# Antibody mutations against an IrrE N-terminal-like domain

Target, an IrrE N-terminal-like domain-containing protein from Cytophagales: MTLSATSKPLPPPPKDTPALIDYLLDFVRVTGLVVVEAALPTNTFLPGLLLRAGQLVVDRQQLLYPGDILHEAGHLAVSTAAERPAVGGNITEHDPGKEGEEMAVHCWCYAACVALNLPAEVVFHPAGYRGASAWFIENFQQGRYIGLPLLVWMELTTTQEYPRMTRWLRP

Starting antibody Fv, numbered sequentially along each chain: VH: QVQLVQSGAEVKKPGASVKVSCKAFGYTFTDYDIHWVRQAPGQGLEWVGWINLYEGFTNYAQKFQGRVTMTRDTSISTAYMELSRLRSDDTAVYYCARMDLVDINLDIWGQGTMVTVSS VL: DIQMTQSPSSVSASVGDRVTIACRASESRIFIYNWYQQRPGKAPQLLIYAVKFLQSGVPSRFSGSGSGTDFTLTINSLQPEDFATYYCQQMSLFRATFGGGTKLEIK

Predicted starting complex, target first:
């Protein structure tokens, strides 16, 4: 799969869930992130997903929302290359210290949806984001890219190029 | 001309409430959020809270929880901050400021409203 | 919650001087970091957003930098209109925290 911003239009995404999961994991691997498929406990914050030692661990049997793969990959992507190998542990929606990171991750995920020719609802699904998914989709589709300066400061894109990314992993 | 115009100065006694208004001109009111920031005489800026103008969600600084209410009336492009159970250390200039949702900064500020709390 | 500590609290300088103001976050977290200028008797004005980007209309003698917990505002070749109080701010979508301010006075 080619992620170049100058490439031809991508083929339509897979419609069935197992193929969609493969499509998303292939993208995450192409960015340079490590994906491990393994059984996970039932109490992970996002069902079927865990960050451990800078790696994305996926349990397909417990995964409810395939787009959450991109959300977790986004957290790895916005970590510096130096910090990324140590990323892991619990992800909670109640950590105020993560609010800025979540903004960067939202921008990263939207760009991934555009690059993959996916509906934004794949990542911003109704069960997530404390019911604010429609609001995020509405703003991003109107070109109001909430928090975009974070990705520009991280050297992942420019204001002119976004949602096209110049790189997927923060240096 | 993009601007925020606030209500006039208020003098209140301890225990009273005050409601400050902030009217927007020259832009689409609900496309932005409003933050309220206060400044006691001779002191720095202190964040009071935030309101999303489209949906009406709010978030308040811990110190104001239970005493502050932020509302808006989208039909007249006006945001409100009400502070109850006033005490002398609530004496300050209260600013409303518009938040740019993309860049996440306070790009337009009201002129400020002086609230004086004295017996 | 995260605290923002500004230093110095005040500085005296002359027109033409170079001044650096520091701001330190209590934790190294990903947030938006902004700078505001407040002239006496006036509302604050946005100066720099997202660490280093100048707001439209801000002169190029202002610059911002930083990462992690340490952020700076630099004013090269101070002008008479630059004597004001400067505030750093950490911001997310629905909360903000200001530094204590730095008053820049004419020497």
């Amino acid at each position: 799969m080619t992620l170049s911003a100058t490439s031809k239009p991508l083929p339509p995404p897979p419609k069935d869930t197992p193929a969609l999961i493969d499509y998303l994991l292939d993208f995450v691997r192409v960015t340079g992130l490590v994906v491990v498929e393994a059984a996970l406990p039932t109490n992970t914050f996002l069902p079927g997903l865990l960050l451990r030692a800078g790696q994305l661990v996926v349990d397909r049997q417990q995964l409810l929302y395939p787009g959450d793969i991109l959300h977790e990959a986004g957290h790895l992507a916005v970590s510096t290359a130096a910090e990324r190998p140590a990323v892991g542990g619990n992800i909670t929606e109640h950590d105020p210290g993560k609010e800025g990171e979540e903004m960067a991750v939202h921008c990263w995920c939207y760009a991934a949806c555009v690059a993959l020719n996916l509906p934004a609802e794949v990542v911003f699904h109704p069960a997530g984001y404390r019911g604010a998914s429609a609001w995020f989709i509405e703003n991003f589709q109107q070109g109001r890219y909430i928090g975009l300066p974070l990705l520009v400061w991280m050297e992942l894109t420019t204001t002119q190029e976004y949602p096209r990314m110049t790189r997927w992993l923060r240096p | 001309q993009v601007q925020l115009v606030q209500s006039g100065a208020e003098v209140k006694k301890p225990g009273a409430s005050v409601k400050v208004s902030c009217k927007a001109f020259g832009y689409t009111f609900t496309d932005y959020d409003i933050h309220w920031v206060r400044q006691a005489p001779g002191q720095g800026l202190e964040w009071v809270g935030w309101i999303n103008l489209y949906e009406g969600f709010t978030n308040y600084a811990q110190k104001f929880q239970g005493r502050v209410t932020m509302t808006r009336d989208t039909s007249i492009s006006t945001a409100y901050m009400e502070l109850s159970r006033l005490r002398s250390d609530d004496t300050a200039v209260y600013y409303c400021a518009r938040m740019d949702l993309v860049d996440i900064n306070l790009d337009i500020w009201g002129q400020g409203t002086m609230v004086t709390v004295s017996s | 919650d995260i605290q923002m500590t500004q230093s110095p609290s005040s500085v005296s300088a002359s027109v033409g001087d170079r001044v650096t103001i520091a701001c330190r976050a209590s934790e190294s977290r990903i947030f938006i970091y902004n700078w505001y200028q407040q002239r006496p008797g006036k509302a604050p004005q946005l100066l720099i957003y997202a660490v280093k980007f100048l707001q439209s209309g801000v002169p190029s003698r202002f610059s911002g930098s930083g990462s992690g917990t340490d952020f700076t505002l630099t004013i090269n070749s101070l002008q008479p209109e630059d004597f004001a109080t400067y505030y750093c701010q950490q911001m997310s979508l629905f909360r903000a925290t200001f530094g204590g301010g730095t008053k820049l006075e004419i020497k």

All structures and binding outcomes here were computed, not measured.

## The light-chain loops and their heavy-chain neighbours

The first variant, light-chain F31→Y + I32→R + F94→W, was predicted to diminish binding sharply. The original residues had touched the target at G97, E99 and G100 (from F31), L150 (from I32), and E99 and R130 (from F94). The variant could not be placed reliably. A charge beside that leucine may have been costly, but no mutation was isolated.

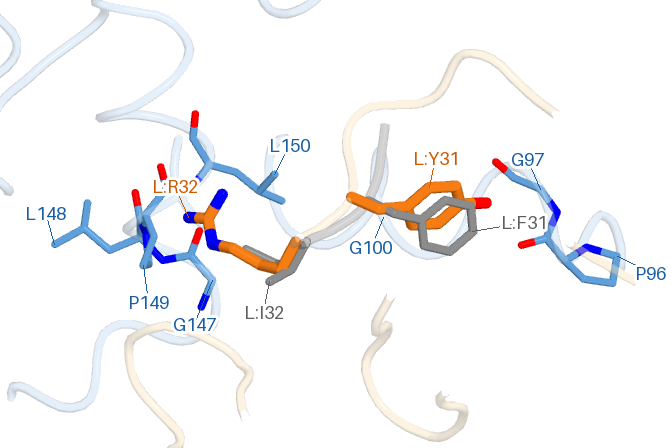
Light-chain F31→Y + I32→R laid onto the parent's pose, with old side chains gray, new ones orange and target residues, including G97, G100 and L150, blue. These views use one predicted model apiece and draw its polar contacts as dashes; some don't hold up in repeat predictions, and the text doesn't count them.

Light-chain V51→I left predicted binding about the same. Both side chains rested against target W153, so the extra carbon apparently added little. The starting design remained the parent sequence.

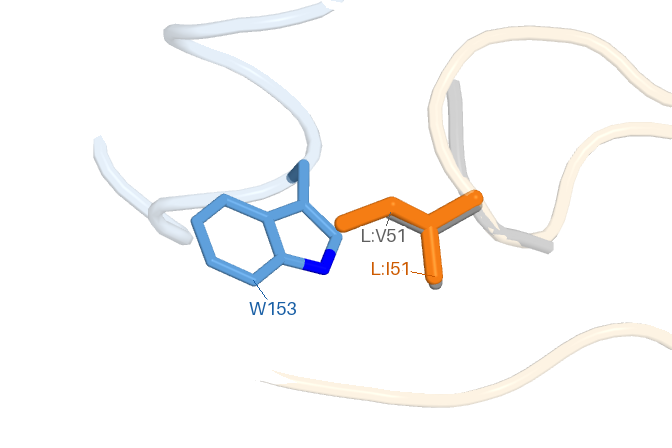
Light-chain V51→I beside target W153.

With heavy-chain I104→L + light-chain F31→G + S92→T, the modelled interaction got much weaker. In the parent, heavy-chain I104 met target M103 and light-chain S92 hydrogen-bonded to target E99. No dependable structure emerged, although glycine, which removed a ring and can loosen a loop, was one plausible cause.

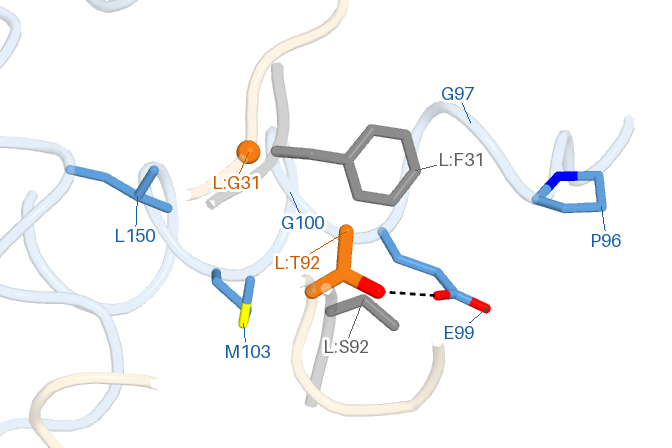
Light-chain F31→G + S92→T near target G97, E99, G100 and M103.

Light-chain F94→Y + R95→I was expected to reduce affinity greatly. The arginine had formed a salt bridge with target E99, which isoleucine cannot do. That loss may have mattered, though the new geometry was uncertain and the tyrosine could also have contributed.

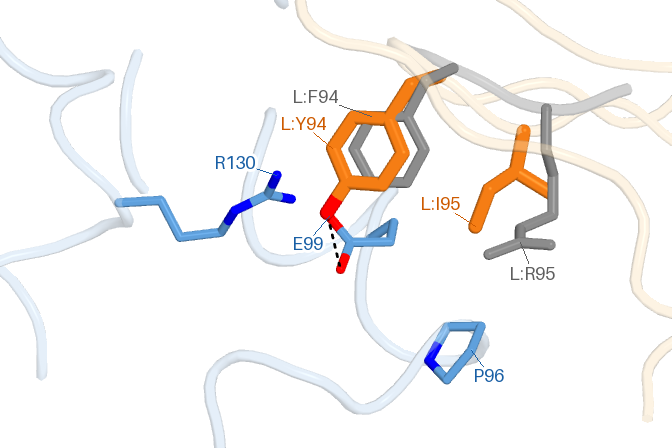
Light-chain F94→Y + R95→I near target E99 and R130.

On its own, light-chain F31→Y was expected neither to help nor to hurt, and it was set aside. The ring stayed against target G100 but left G97 and E99, while light-chain R29 lost its hydrogen bond to the target G97 backbone. The first variant's decline therefore probably involved its other mutations.

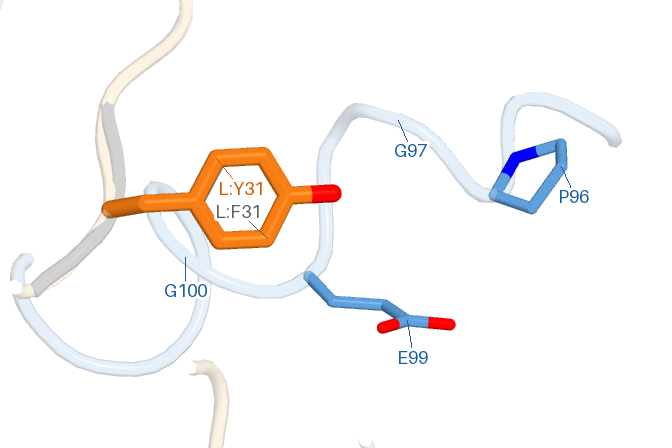
Light-chain F31→Y beside target G97, E99 and G100.

## Backbone and polar contacts of CDR-H3, CDR-L1 and CDR-L3

Heavy-chain L101→Y + light-chain I30→K + F94→S was expected to hurt badly. Heavy-chain L101 had leaned on target W135. Light-chain I30 had made backbone hydrogen bonds with target G100 and E101 while nestling against L150 and M154. Lysine may have suited those nonpolar neighbours poorly, but no trustworthy pose was available to show it.

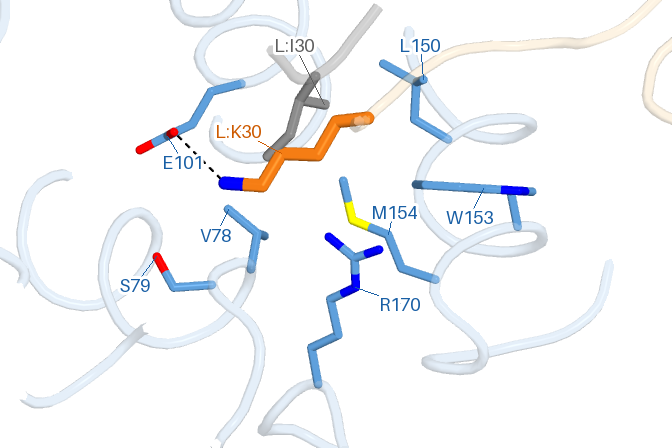
Light-chain I30→K among target V78, E101, L150 and M154.

The single mutation heavy-chain V102→Y made the modelled interaction far weaker. Valine had lain against target R144 and Y145, with its backbone hydrogen-bonded to that of target G147. The variant's placement was unresolved, but a bulky ring may not have fitted where the backbones came so close.

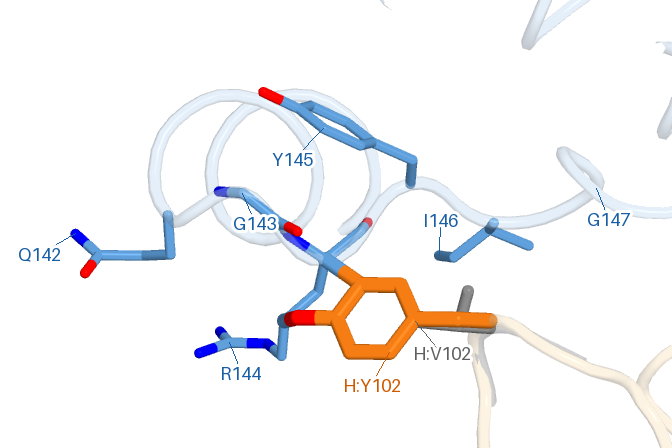
Heavy-chain V102→Y beside target R144, Y145 and G147.

A large reduction in affinity was expected from heavy-chain D103→R + light-chain R29→S + I32→L. Heavy-chain D103 had touched target P149, and light-chain R29 had formed a salt bridge with target D95. The variant reversed one charge, removed another and reshaped the side chain facing target L150. It gave no reliable structure, and these effects could not be separated.

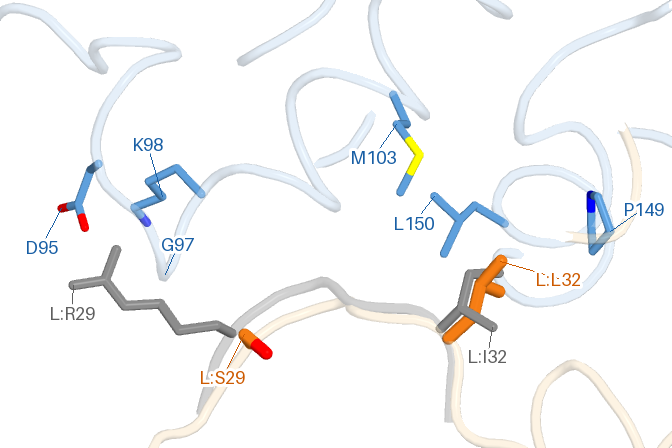
Light-chain R29→S + I32→L near target D95, G97 and L150.

Light-chain R29→T alone was predicted to diminish binding severely. Although the new contacts could not be established, threonine lacks the charge to pair with target D95 and probably the reach to meet the G97 backbone. Losing this arginine could thus have explained the preceding result too.

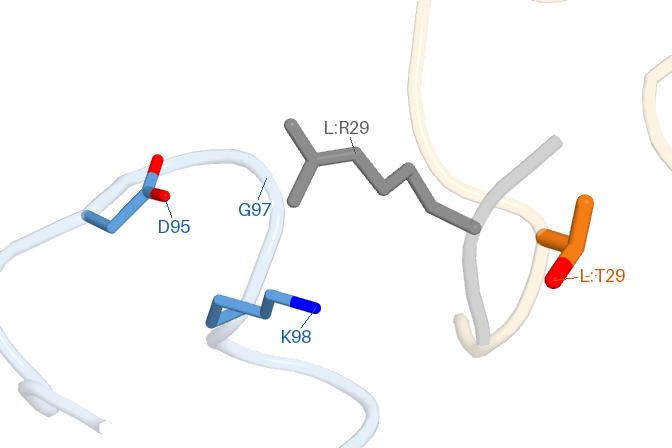
Light-chain R29→T near target D95, G97 and K98.

The modelled interaction got weaker with light-chain S92→T. Both residues touched target E99 and hydrogen-bonded to it, so the contacts did not explain the difference.

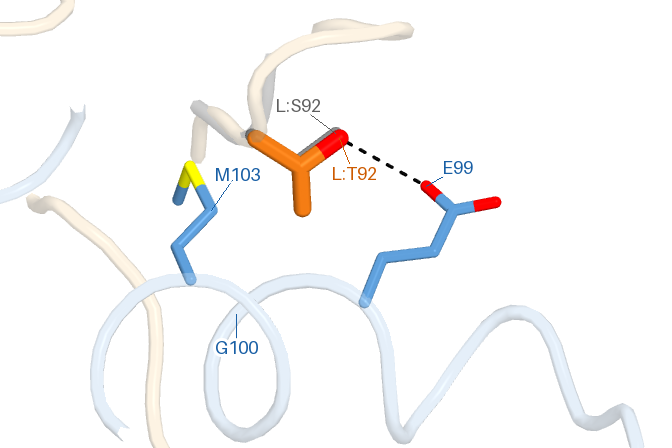
Light-chain S92→T beside target E99, G100 and M103.

Light-chain I30→Q + S92→N + F94→I was expected to reduce affinity steeply. It put a polar amide at the position facing target L150 and M154, and altered two neighbours of target E99. Any of these could have disturbed the fit, and no convincing pose was found. The parent sequence was still the starting design.

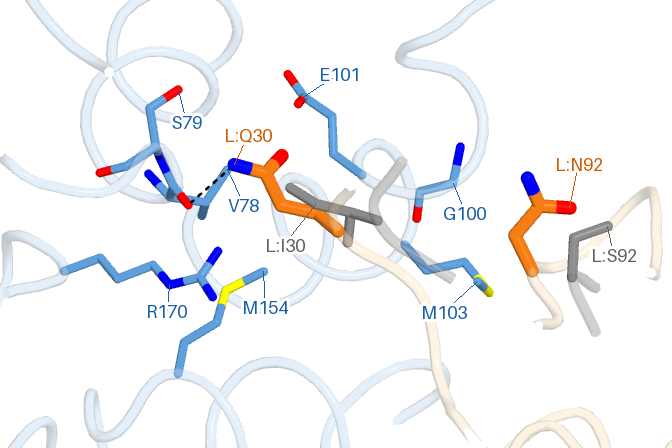
Light-chain I30→Q + S92→N near target E101, M103 and M154.

## The surface around target M103 and P149

Heavy-chain D103→N + I104→V was predicted to boost binding and became the parent sequence. The new residues kept the old contacts, with target P149 and M103 respectively. Meanwhile, light-chain Y49 and A50 gained contact with target P149, and light-chain S67 with target W153. Removing a charge, trimming a side chain or both may have let the light chain settle closer.

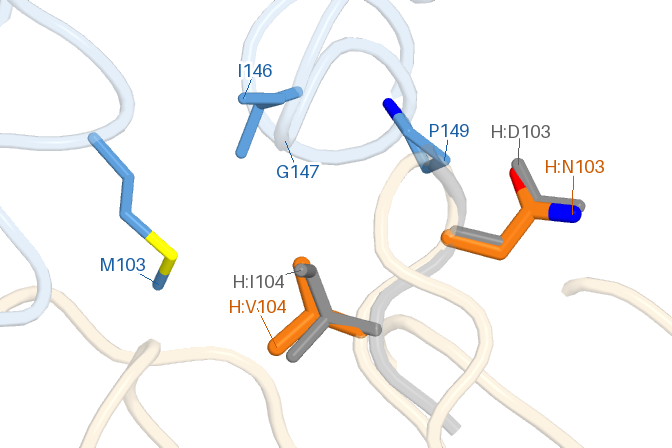
Heavy-chain D103→N + I104→V near target M103 and P149.

Light-chain I32→M was expected to enhance affinity and was carried forward. Isoleucine had touched only target L150, whereas methionine also reached G147 and P149. Light-chain F53 gained contact with that proline as well. A longer, flexible, nonpolar side chain seemed to follow this surface better.

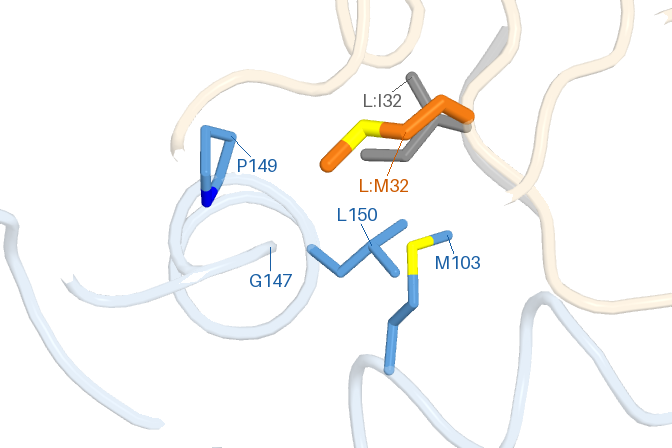
Light-chain I32→M beside target G147, P149 and L150.

## CDR-H1, CDR-H2 and the light-chain aromatics

Predicted binding was essentially unchanged by heavy-chain D31→N, so the parent sequence stood. Aspartate had made no consistent target contact, and asparagine only grazed target R144.

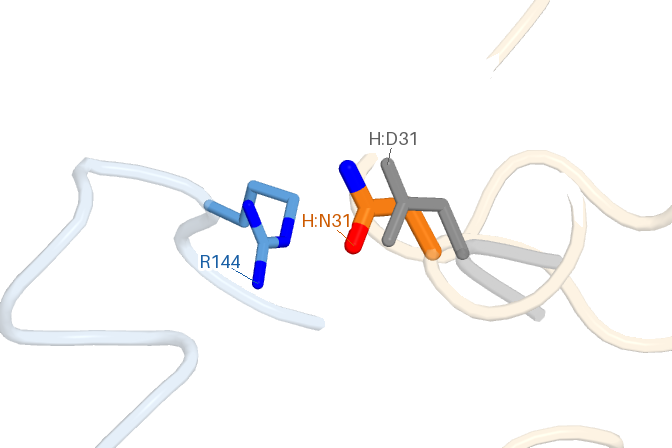
Heavy-chain D31→N near target R144.

With heavy-chain Y54→K + light-chain F31→Y + F94→Y, the modelled interaction got stronger, and all three mutations were kept. Heavy-chain Y54 had merely brushed target W135 and E138, while lysine lay along W135 and formed a salt bridge with E138. Light-chain residue 31 exchanged target G97 for E99 and kept G100, and light-chain residue 94 moved from target E99 and Y129 to R130.

Elsewhere, heavy-chain D31 gained a salt bridge with target R144. Light-chain R29 lost its hydrogen bond to target G97 but escaped the like charge of K98, and light-chain I30 stopped resting on target G100. The new salt bridges were a plausible source of the gain, though no mutation could be credited alone.

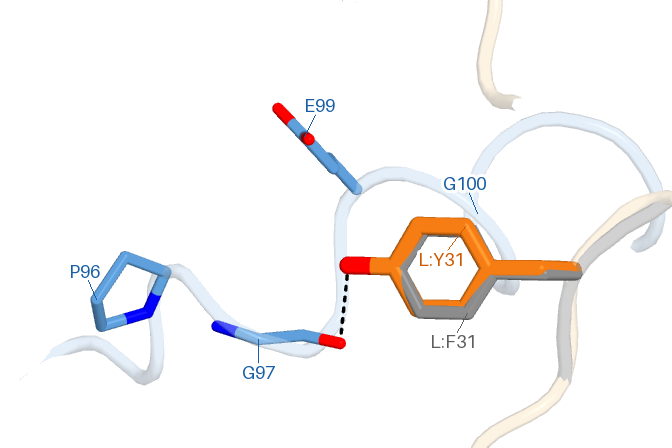
Light-chain F31→Y near target P96, G97, E99 and G100.

Light-chain Y49→R was expected to hurt and was not kept. This framework tyrosine had covered target P149, whereas arginine found no lasting partner, and light-chain A50 also lost the proline. Aromatic rings often stack well on proline, which may explain the preference.

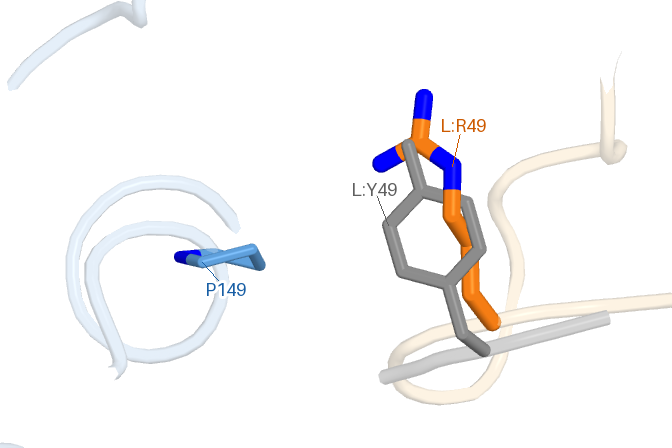
Light-chain Y49→R near target P149.

Heavy-chain E55→L was predicted to boost binding and entered the parent sequence. Glutamate had only skimmed target W135, while leucine sat against both W135 and A132, suggesting that this patch preferred a nonpolar partner. A hydrogen bond to target E99 also passed from light-chain S92 to light-chain Y31.

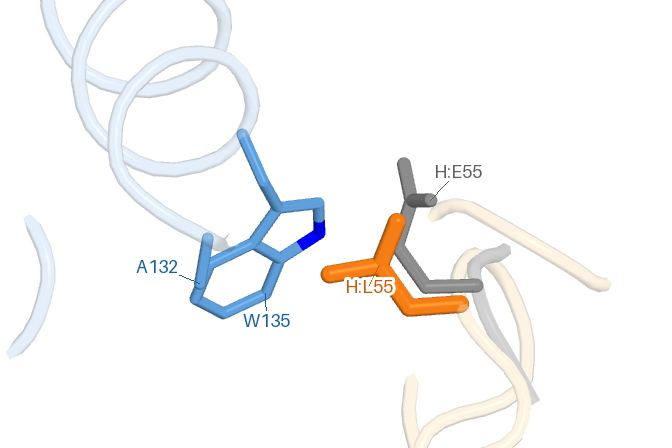
Heavy-chain E55→L beside target A132 and W135.

## The whole interface

The best design combined heavy-chain Y54→K + E55→L + D103→N + I104→V with light-chain F31→Y + I32→M + F94→Y. Its interface was modelled with confidence, and its predicted binding was far stronger than that of the starting design.

Its sequence: VH: QVQLVQSGAEVKKPGASVKVSCKAFGYTFTDYDIHWVRQAPGQGLEWVGWINLKLGFTNYAQKFQGRVTMTRDTSISTAYMELSRLRSDDTAVYYCARMDLVNVNLDIWGQGTMVTVSS VL: DIQMTQSPSSVSASVGDRVTIACRASESRIYMYNWYQQRPGKAPQLLIYAVKFLQSGVPSRFSGSGSGTDFTLTINSLQPEDFATYYCQQMSLYRATFGGGTKLEIK

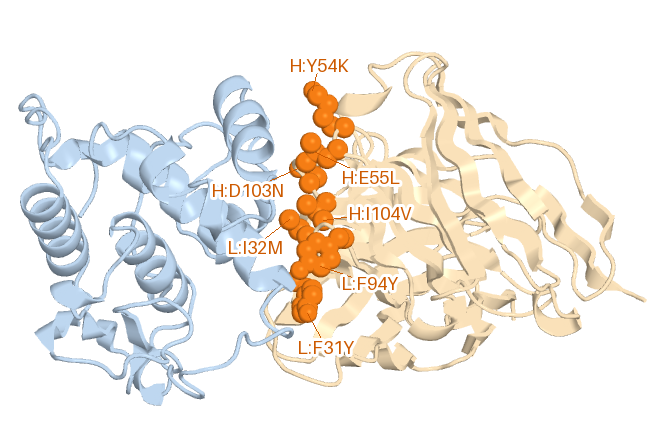
The final complex, with the target pale blue, the binder pale orange and side chains that differ from the start shown as orange spheres.

The predictions favored close, largely nonpolar coverage of the target from P149 to M154, supplied by light-chain I30, a flexible M32, an aromatic Y49 and CDR-L2. Nearby, they favored neutral N103 and compact V104 as a pair on the heavy chain, with V102 keeping its backbone bond to target G147. Target W135 was best served by aliphatic surfaces from heavy-chain L55, L101 and the stem of K54.

Around these patches, the favored design paired opposite charges: light-chain R29 and R95 with target D95 and E99, and heavy-chain K54 and D31 with target E138 and R144. The case for light-chain R29 was the clearest, since replacing it alone carried a large predicted cost.

Single mutations also argued against a bulky tyrosine at heavy-chain 102, arginine at light-chain 49 and even threonine in place of the small serine at light-chain 92. On the light chain, polar or charged residues at 30, arginine at 32, glycine at 31 and loss of R95 looked worth avoiding too, although that evidence came only from combined mutations.